Target, probable small nuclear ribonucleoprotein G: MTFGKQADPDLTKLLDKKLAIKLNGNRTVHGILRGFDTFMNIALKDTVEVVSPTEKYEIGMVIIRGNSILLMEPLESMAYVPKTE

Starting nanobody, numbered sequentially along the chain: QVQLVESVGGLVQPGDSLRLSCAASGPIDSFIAIAWFRQVPGKEREFVSHIFSIGVTDYADSVEGRFTISRDSAKRTVYLQMNTLAPEDTAAYYCAAAADADYFGYFEKNYASWGQGTLVTVSS

All structures and binding outcomes described here were computed rather than measured.

## Design 1: Phe52Tyr and Tyr106Phe

The binder's Phe52, in CDR2, lay against the target's Ala43, Met61, Val62 and Ile63, while Tyr106, in CDR3, only grazed target Ile59 and Gly60. When introduced together, Phe52Tyr and Tyr106Phe greatly impaired predicted binding relative to the starting nanobody, which remained the reference. No reliable pose emerged. Burying a hydroxyl in the nonpolar patch around position 52 may have been costly, though neither substitution was tested alone.

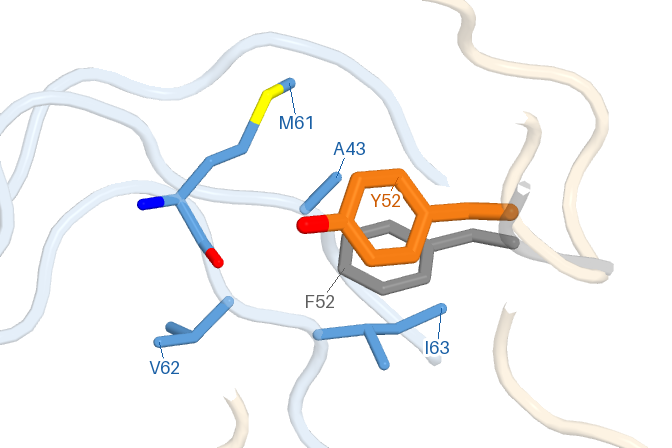
Phe52Tyr beside target Ala43, Met61, Val62 and Ile63, with the old side chain gray, the new one orange and target residues blue. Dashes in these pictures mark polar contacts in a single prediction; only those that persist from model to model count as bonds in the text.

## Design 2: Phe52Leu and Ala99Leu

Leucine replaced both Phe52, on that same patch, and CDR3's Ala99, which formed a backbone hydrogen bond to target Arg65. Predicted affinity diminished versus the reference, and the binder could not be placed with confidence. Leucine is hydrophobic but may have covered the patch less fully than a flat ring; added bulk at 99 could also have contributed.

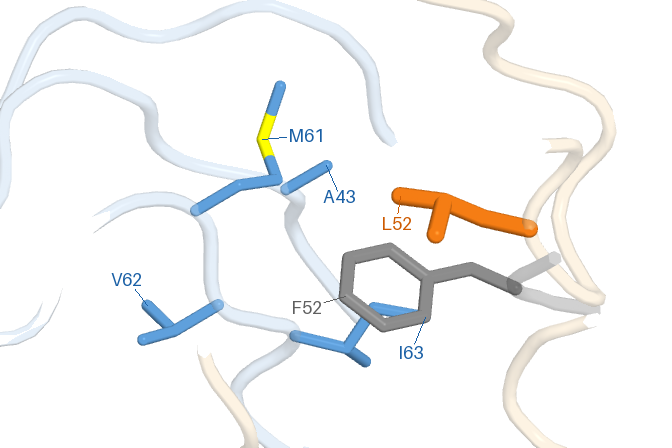
Phe52Leu with target Ala43, Met61, Val62 and Ile63.

## Design 3: Ile32Leu

Ile32, in CDR1, rested on the target's Asn41, Ile63 and Arg65. Within the binder, the Ile32Leu change increased predicted affinity, and this design became the reference. Leu32 kept the same partners, and binder Tyr106 gained packing against target Met61. Moving the side chain's branch away from the backbone may have eased the fit, although the contacts gave no clear explanation.

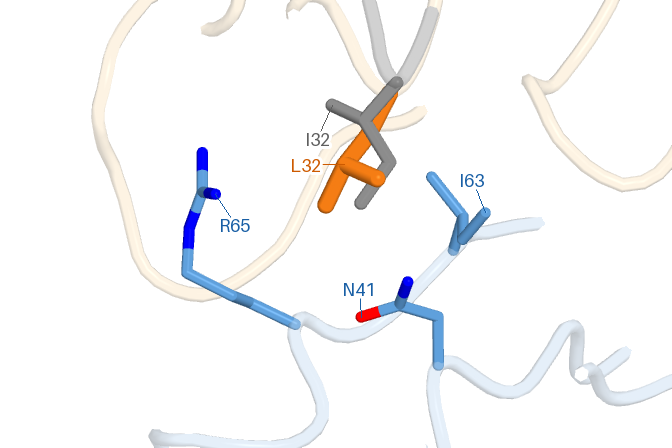
Ile32Leu with target Asn41, Ile63 and Arg65.

## Design 4: Phe52Trp

Phe52Trp put a larger ring system where phenylalanine met target Ala43 and Met61 through Ile63. The computed verdict was a much poorer binder than the reference, with no dependable pose. Since this substitution came alone, it showed that aromatic character was not enough. The site probably lacked room for tryptophan.

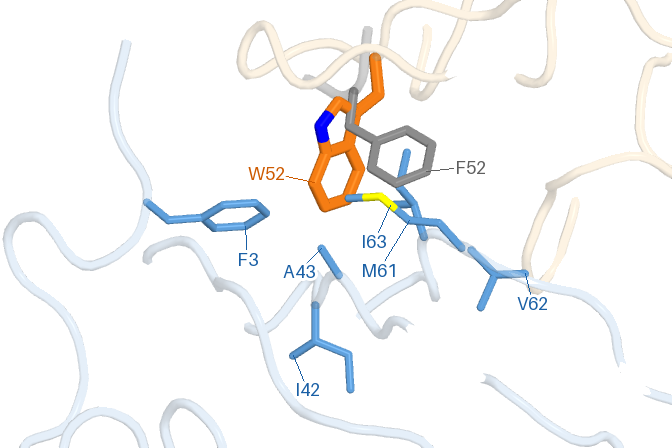
Phe52Trp with target Phe3, Ile42, Ala43, Met61, Val62 and Ile63.

## Design 5: Tyr106Glu

In the reference, Tyr106 lay on target Gly60 and Met61 and hydrogen-bonded to the Met61 backbone. Upon Tyr106Glu, the complex was predicted to form about as readily, and the reference stood. Glu106 merely brushed target Ile59, Gly60 and Met61. The tyrosine's contacts therefore seemed dispensable, perhaps because they lay at the rim, where a charge can stay in water.

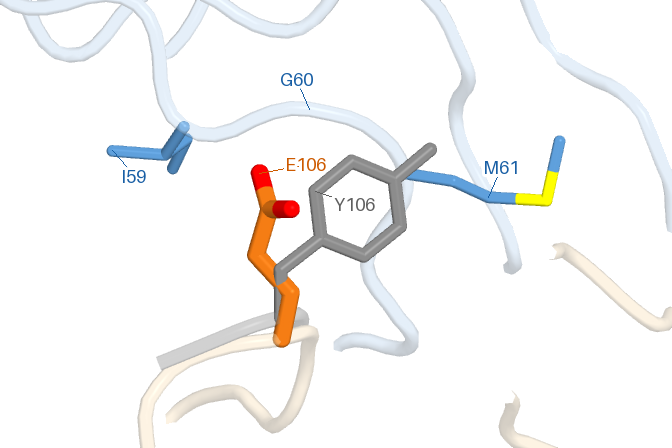
Tyr106Glu with target Ile59, Gly60 and Met61.

## Design 6: Gly105Phe

Gly105, in CDR3, made only faint contact with target Met61 and Val62. With Gly105Phe present, the binder's predicted hold loosened relative to the reference. The new ring packed against target Ile59 and Val62, but binder Tyr103 and Phe107 lost their packing on Ile59, as did Tyr106 on Met61. The loop may have needed glycine's small size or backbone freedom to seat its neighbors.

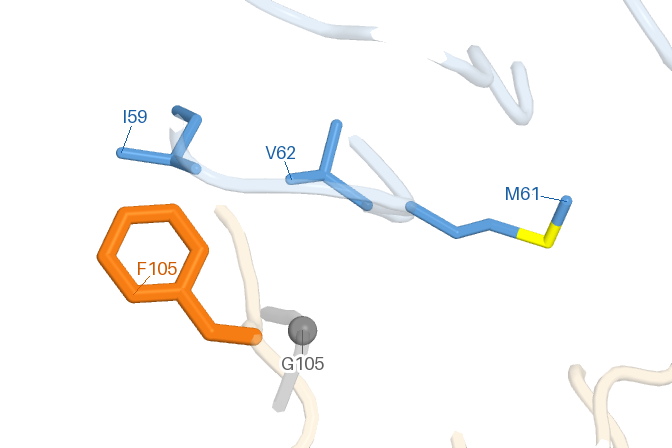
Gly105Phe with target Ile59, Met61 and Val62.

## Design 7: Ile54Val and Phe107Ser

CDR2's Ile54 touched the target's Gly35, Phe36, Asp37, Ala43 and Ile63, and CDR3's Phe107 leaned on target Ile59. When introduced together, Ile54Val and Phe107Ser improved predicted binding, and both joined Leu32 in the new reference. Val54 kept all those partners except Ala43, while Ser107 made no lasting contact. Smaller side chains may have let the loops settle, but the contacts did not explain the gain or show which substitution produced it.

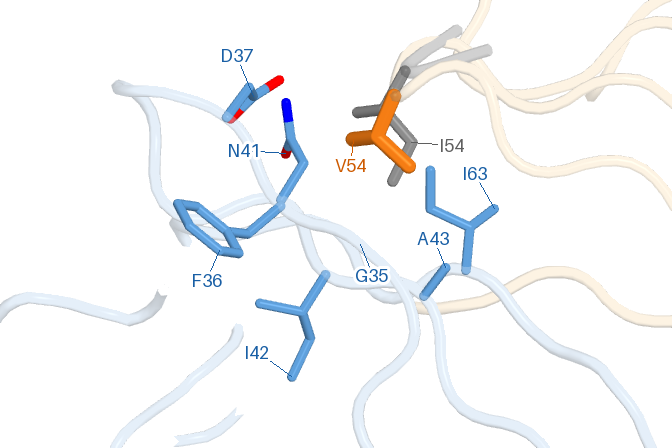
Ile54Val with target Gly35, Phe36, Asp37, Asn41, Ile42, Ala43 and Ile63.

## Design 8: Phe52Val and Val54Ser

Two CDR2 side chains shrank: Phe52, on its nonpolar patch, and Val54, against target Gly35 through Asp37 and Ile63. Predicted affinity fell far below that of the reference, and no trustworthy pose was found. Together the substitutions removed much of the loop's hydrophobic surface, probably leaving target Ile63 and its surroundings poorly covered.

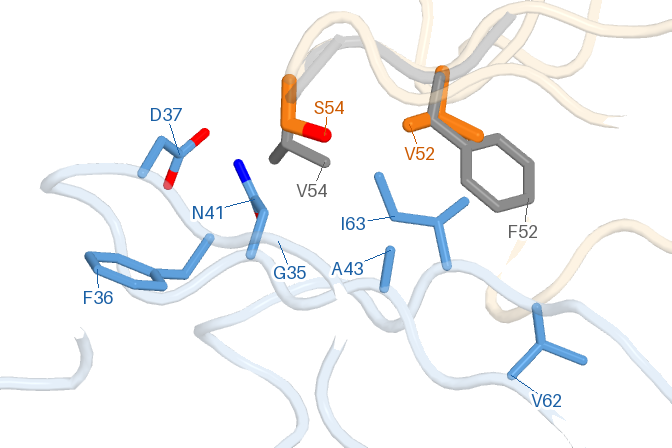
Val54Ser and Phe52Val, laid onto the earlier design's pose, with target Gly35, Phe36, Asp37, Asn41, Ala43, Val62 and Ile63.

## Design 9: Phe52Met and Asp102Leu

Methionine replaced Phe52, and leucine replaced CDR3's Asp102. The aspartate had a salt bridge to target Arg27, a hydrogen bond to Ser68, packing with both, and a backbone-to-backbone hydrogen bond with Arg65. Within the binder, these changes sharply decreased predicted affinity, leaving the pose unresolved. Leucine can make neither polar side-chain interaction, and flexible methionine may have been a poor stand-in for a rigid ring. Either could have caused the loss.

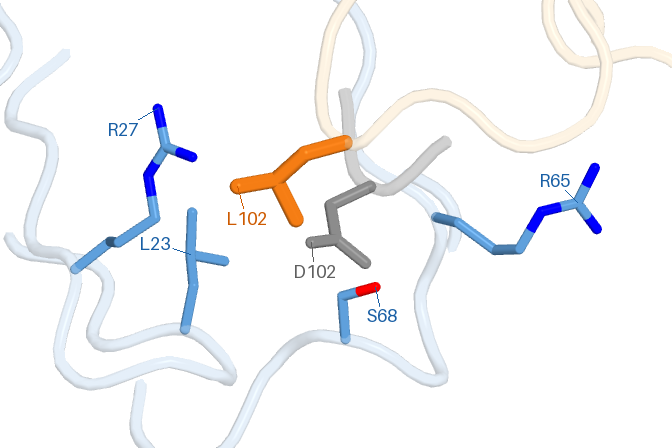
Asp102Leu with target Leu23, Arg27, Arg65 and Ser68.

## Design 10: Tyr103Ile and Gly105Ser

The binder's Tyr103 packed against target Leu23, Ile59, Val62 and Ile64 and hydrogen-bonded to Glu49, while Gly105 skimmed Met61 and Val62. For the Tyr103Ile and Gly105Ser variant, the computed verdict was a weaker binder than the reference. Ile103 retained only Leu23 and Val62, and Ser105 lightly touched Ile59, Met61 and Val62. This design alone could not distinguish the loss of tyrosine's contacts from the loss of glycine's flexibility.

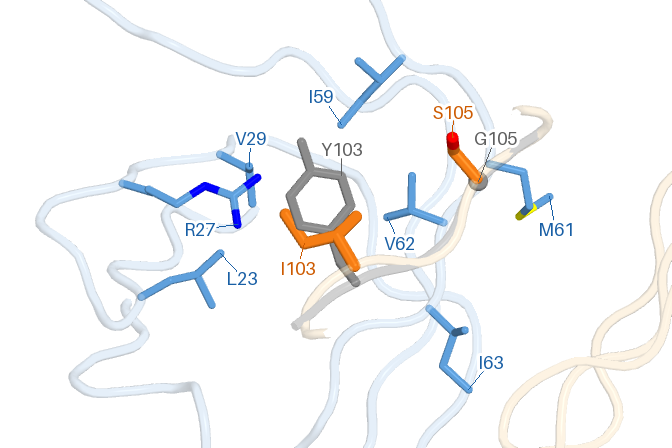
Tyr103Ile and Gly105Ser with target Leu23, Arg27, Val29, Ile59, Met61, Val62 and Ile63.

## Design 11: Leu32Tyr and Val56Trp

The binder's Leu32 sat against target Asn41, Ile63 and Arg65, and its Val56, in CDR2, against target Arg34, Ala43 and Met61. Upon Leu32Tyr and Val56Trp, the complex was predicted to form far less readily than with the reference. No convincing pose remained. One or both large rings probably crowded a surface that compact side chains had fitted.

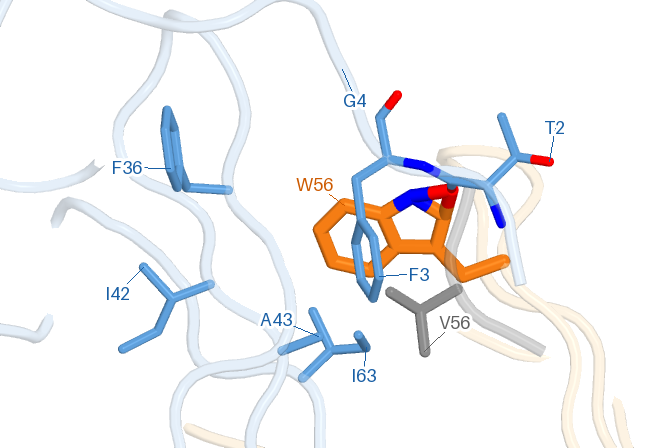
Val56Trp with target Thr2, Phe3, Gly4, Phe36, Ile42, Ala43 and Ile63.

## Design 12: His50Arg and Tyr106Ala

The binder's His50, in CDR2, and Tyr106 both contacted target Met61, with the tyrosine also covering Gly60. With His50Arg and Tyr106Ala present, the predicted hold loosened. Arg50 hydrogen-bonded to the Met61 backbone, Ala106 had no steady contact, and binder Tyr103 exchanged packing on target Val62 for Arg27. Because glutamate had been tolerated at 106, a long, charged arginine beside Met61 was a plausible cause, though alanine could have been too small.

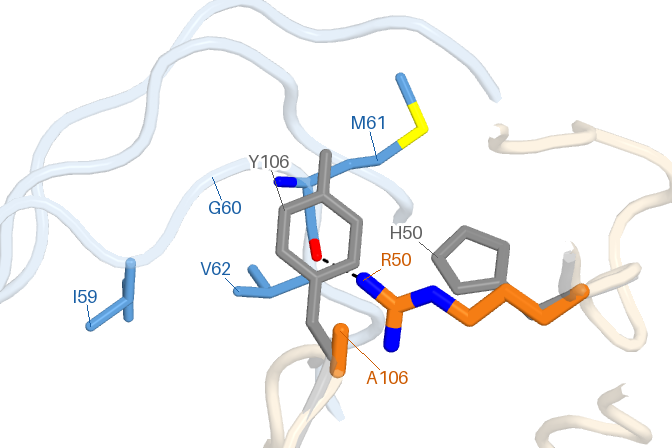
Tyr106Ala and His50Arg with target Ile59, Gly60, Met61 and Val62.

## Design 13: Val56Ala and Tyr106Lys

Binder Val56 lay on target Arg34, Ala43 and Met61, and Tyr106 on Gly60 and Met61. When introduced together, Val56Ala and Tyr106Lys impaired predicted binding relative to the reference. Ala56 only grazed Ala43 and Met61, and Lys106 only Met61. Thinner hydrophobic cover over that methionine may have been responsible, though an effect of lysine's positive charge could not be excluded.

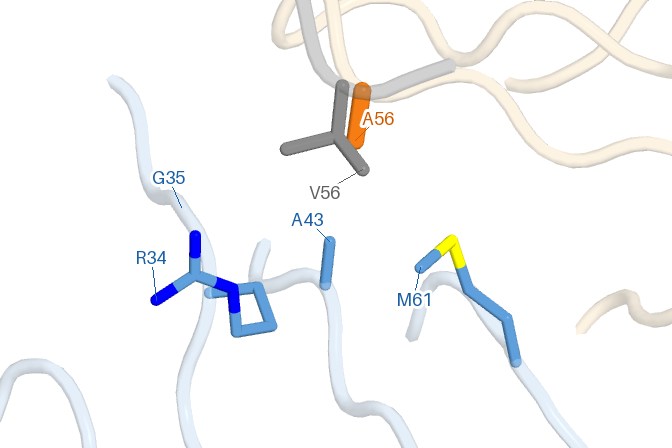
Val56Ala with target Arg34, Gly35, Ala43 and Met61.

## Design 14: Gly105Ser

Gly105Ser was now tested alone, at the glycine that skimmed target Met61 and Val62. Predicted affinity diminished versus the reference. Ser105 made slight contact with target Ile59 and Met61, while binder Tyr106 lost its packing on Gly60 and its hydrogen bond to Met61. Since both serine and phenylalanine were unfavorable, the loop's shape probably depended on glycine. This substitution might also have accounted for the decline in design 10.

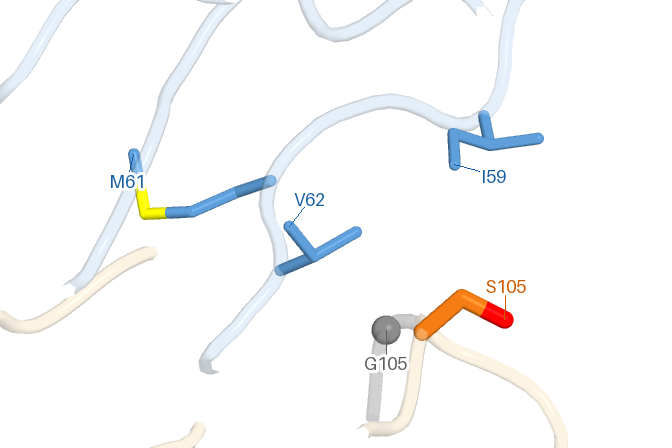
Gly105Ser with target Ile59, Met61 and Val62.

## Design 15: Phe52Ile and Ala101Asp

Isoleucine replaced Phe52 on the nonpolar patch, and aspartate replaced CDR3's Ala101, which had a backbone hydrogen bond to target Arg65. Within the binder, these changes greatly decreased predicted affinity, and no pose could be trusted. Any attraction between aspartate and arginine did not rescue the design. Losing the phenyl ring was the likelier cause, given the other results at 52, but the pair was not separated.

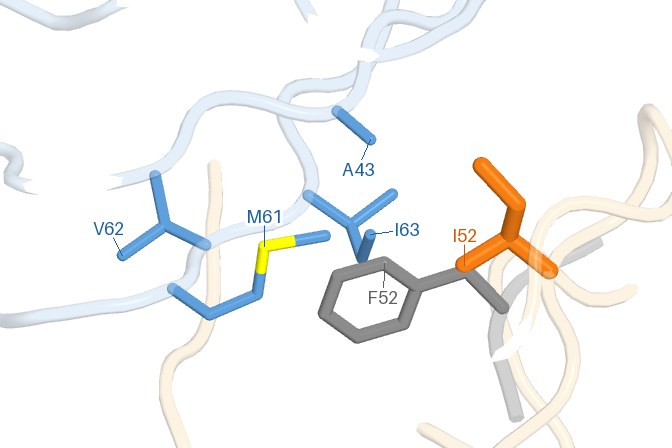
Phe52Ile with target Ala43, Met61, Val62 and Ile63.

## Design 16: Tyr103Ile and Phe104Val

Binder Tyr103 reached target Leu23, Glu49, Ile59, Val62 and Ile64, while Phe104 packed against target Ile63 and shared a backbone hydrogen bond with it. For the Tyr103Ile and Phe104Val variant, the computed verdict was a much better binder, and it became the reference. Ile103 touched just Leu23 and Val62, and Val104 preserved both interactions with Ile63. Isoleucine and valine are beta-branched and favor an extended backbone, which may have helped CDR3 pair with the target's strand despite fewer contacts. Neither could be credited alone.

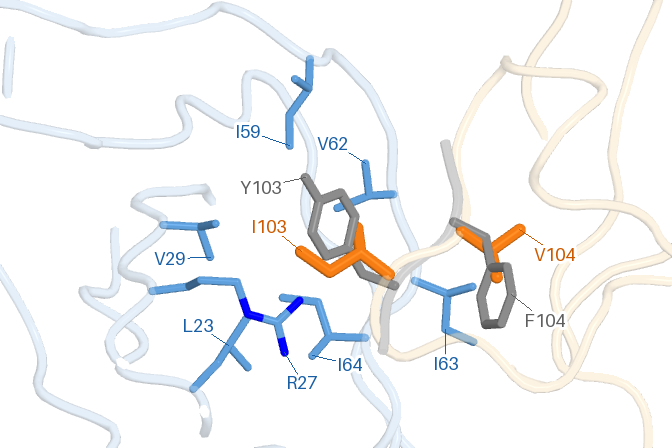
Tyr103Ile and Phe104Val with target Leu23, Arg27, Val29, Ile59, Val62, Ile63 and Ile64.

## Design 17: Val54Thr

Binder Val54 now contacted target Gly35, Phe36, Asp37, Asn41 and Ile63. Upon Val54Thr, the complex was predicted to form about as readily, and the reference stood. Thr54 kept Gly35 through Asp37 but lost Asn41 and Ile63, while binder Ser53 gained a hydrogen bond to Asp37. Threonine has nearly valine's shape, and the polar gain may have offset the lost packing.

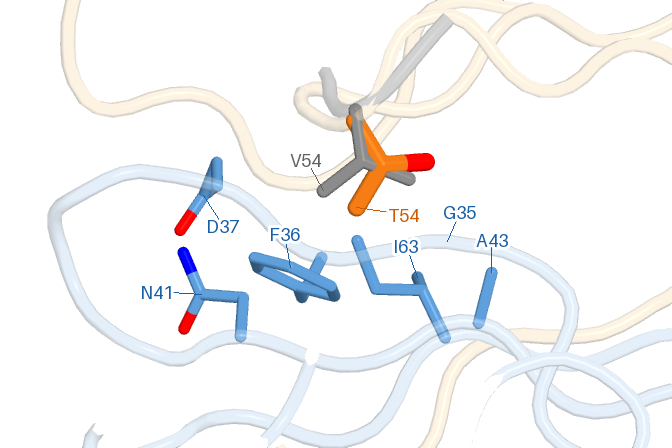
Val54Thr with target Gly35, Phe36, Asp37, Asn41, Ala43 and Ile63.

## What the predictions favor

Design 16 was the best overall, carrying Ile32Leu, Ile54Val, Tyr103Ile, Phe104Val and Phe107Ser. It had a confidently modelled interface and far better predicted binding than the start.

Final sequence: QVQLVESVGGLVQPGDSLRLSCAASGPIDSFLAIAWFRQVPGKEREFVSHIFSVGVTDYADSVEGRFTISRDSAKRTVYLQMNTLAPEDTAAYYCAAAADADIVGYSEKNYASWGQGTLVTVSS

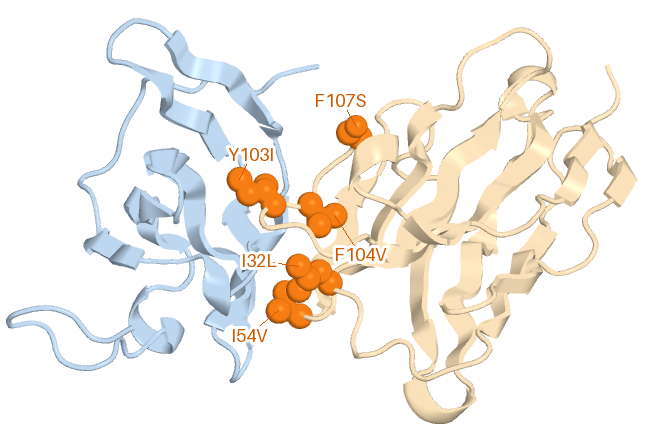
The final complex, with the target pale blue, the binder pale orange and side chains that differ from the start as orange spheres.

The predictions favor a binder that covers the target's Ala43 and Met61 through Ile63 with closely fitted hydrophobic side chains. That means phenylalanine at binder position 52, where every design with a replacement fared worse, supported by leucine at 32, valine at 56 and a small branched residue, valine or threonine, at 54.

In CDR3, they favor isoleucine at 103 together with valine at 104, and glycine at 105. The backbone of residues 101, 102 and 104 supplied hydrogen bonds to target Arg65 and Ile63. Acidic side chains suited the target's arginines in the final model, with Asp100 meeting Arg65 and Asp102 meeting Arg27 and Ser68, though neither was tested alone. Positions 106 and 107 appeared less demanding, as neither needed an aromatic ring.

The predictions argue against replacing Phe52 or Gly105 and, less firmly because the substitutions came in pairs, against large rings at 32 and 56, alanine at 56, arginine at 50 and removing the charge at 102.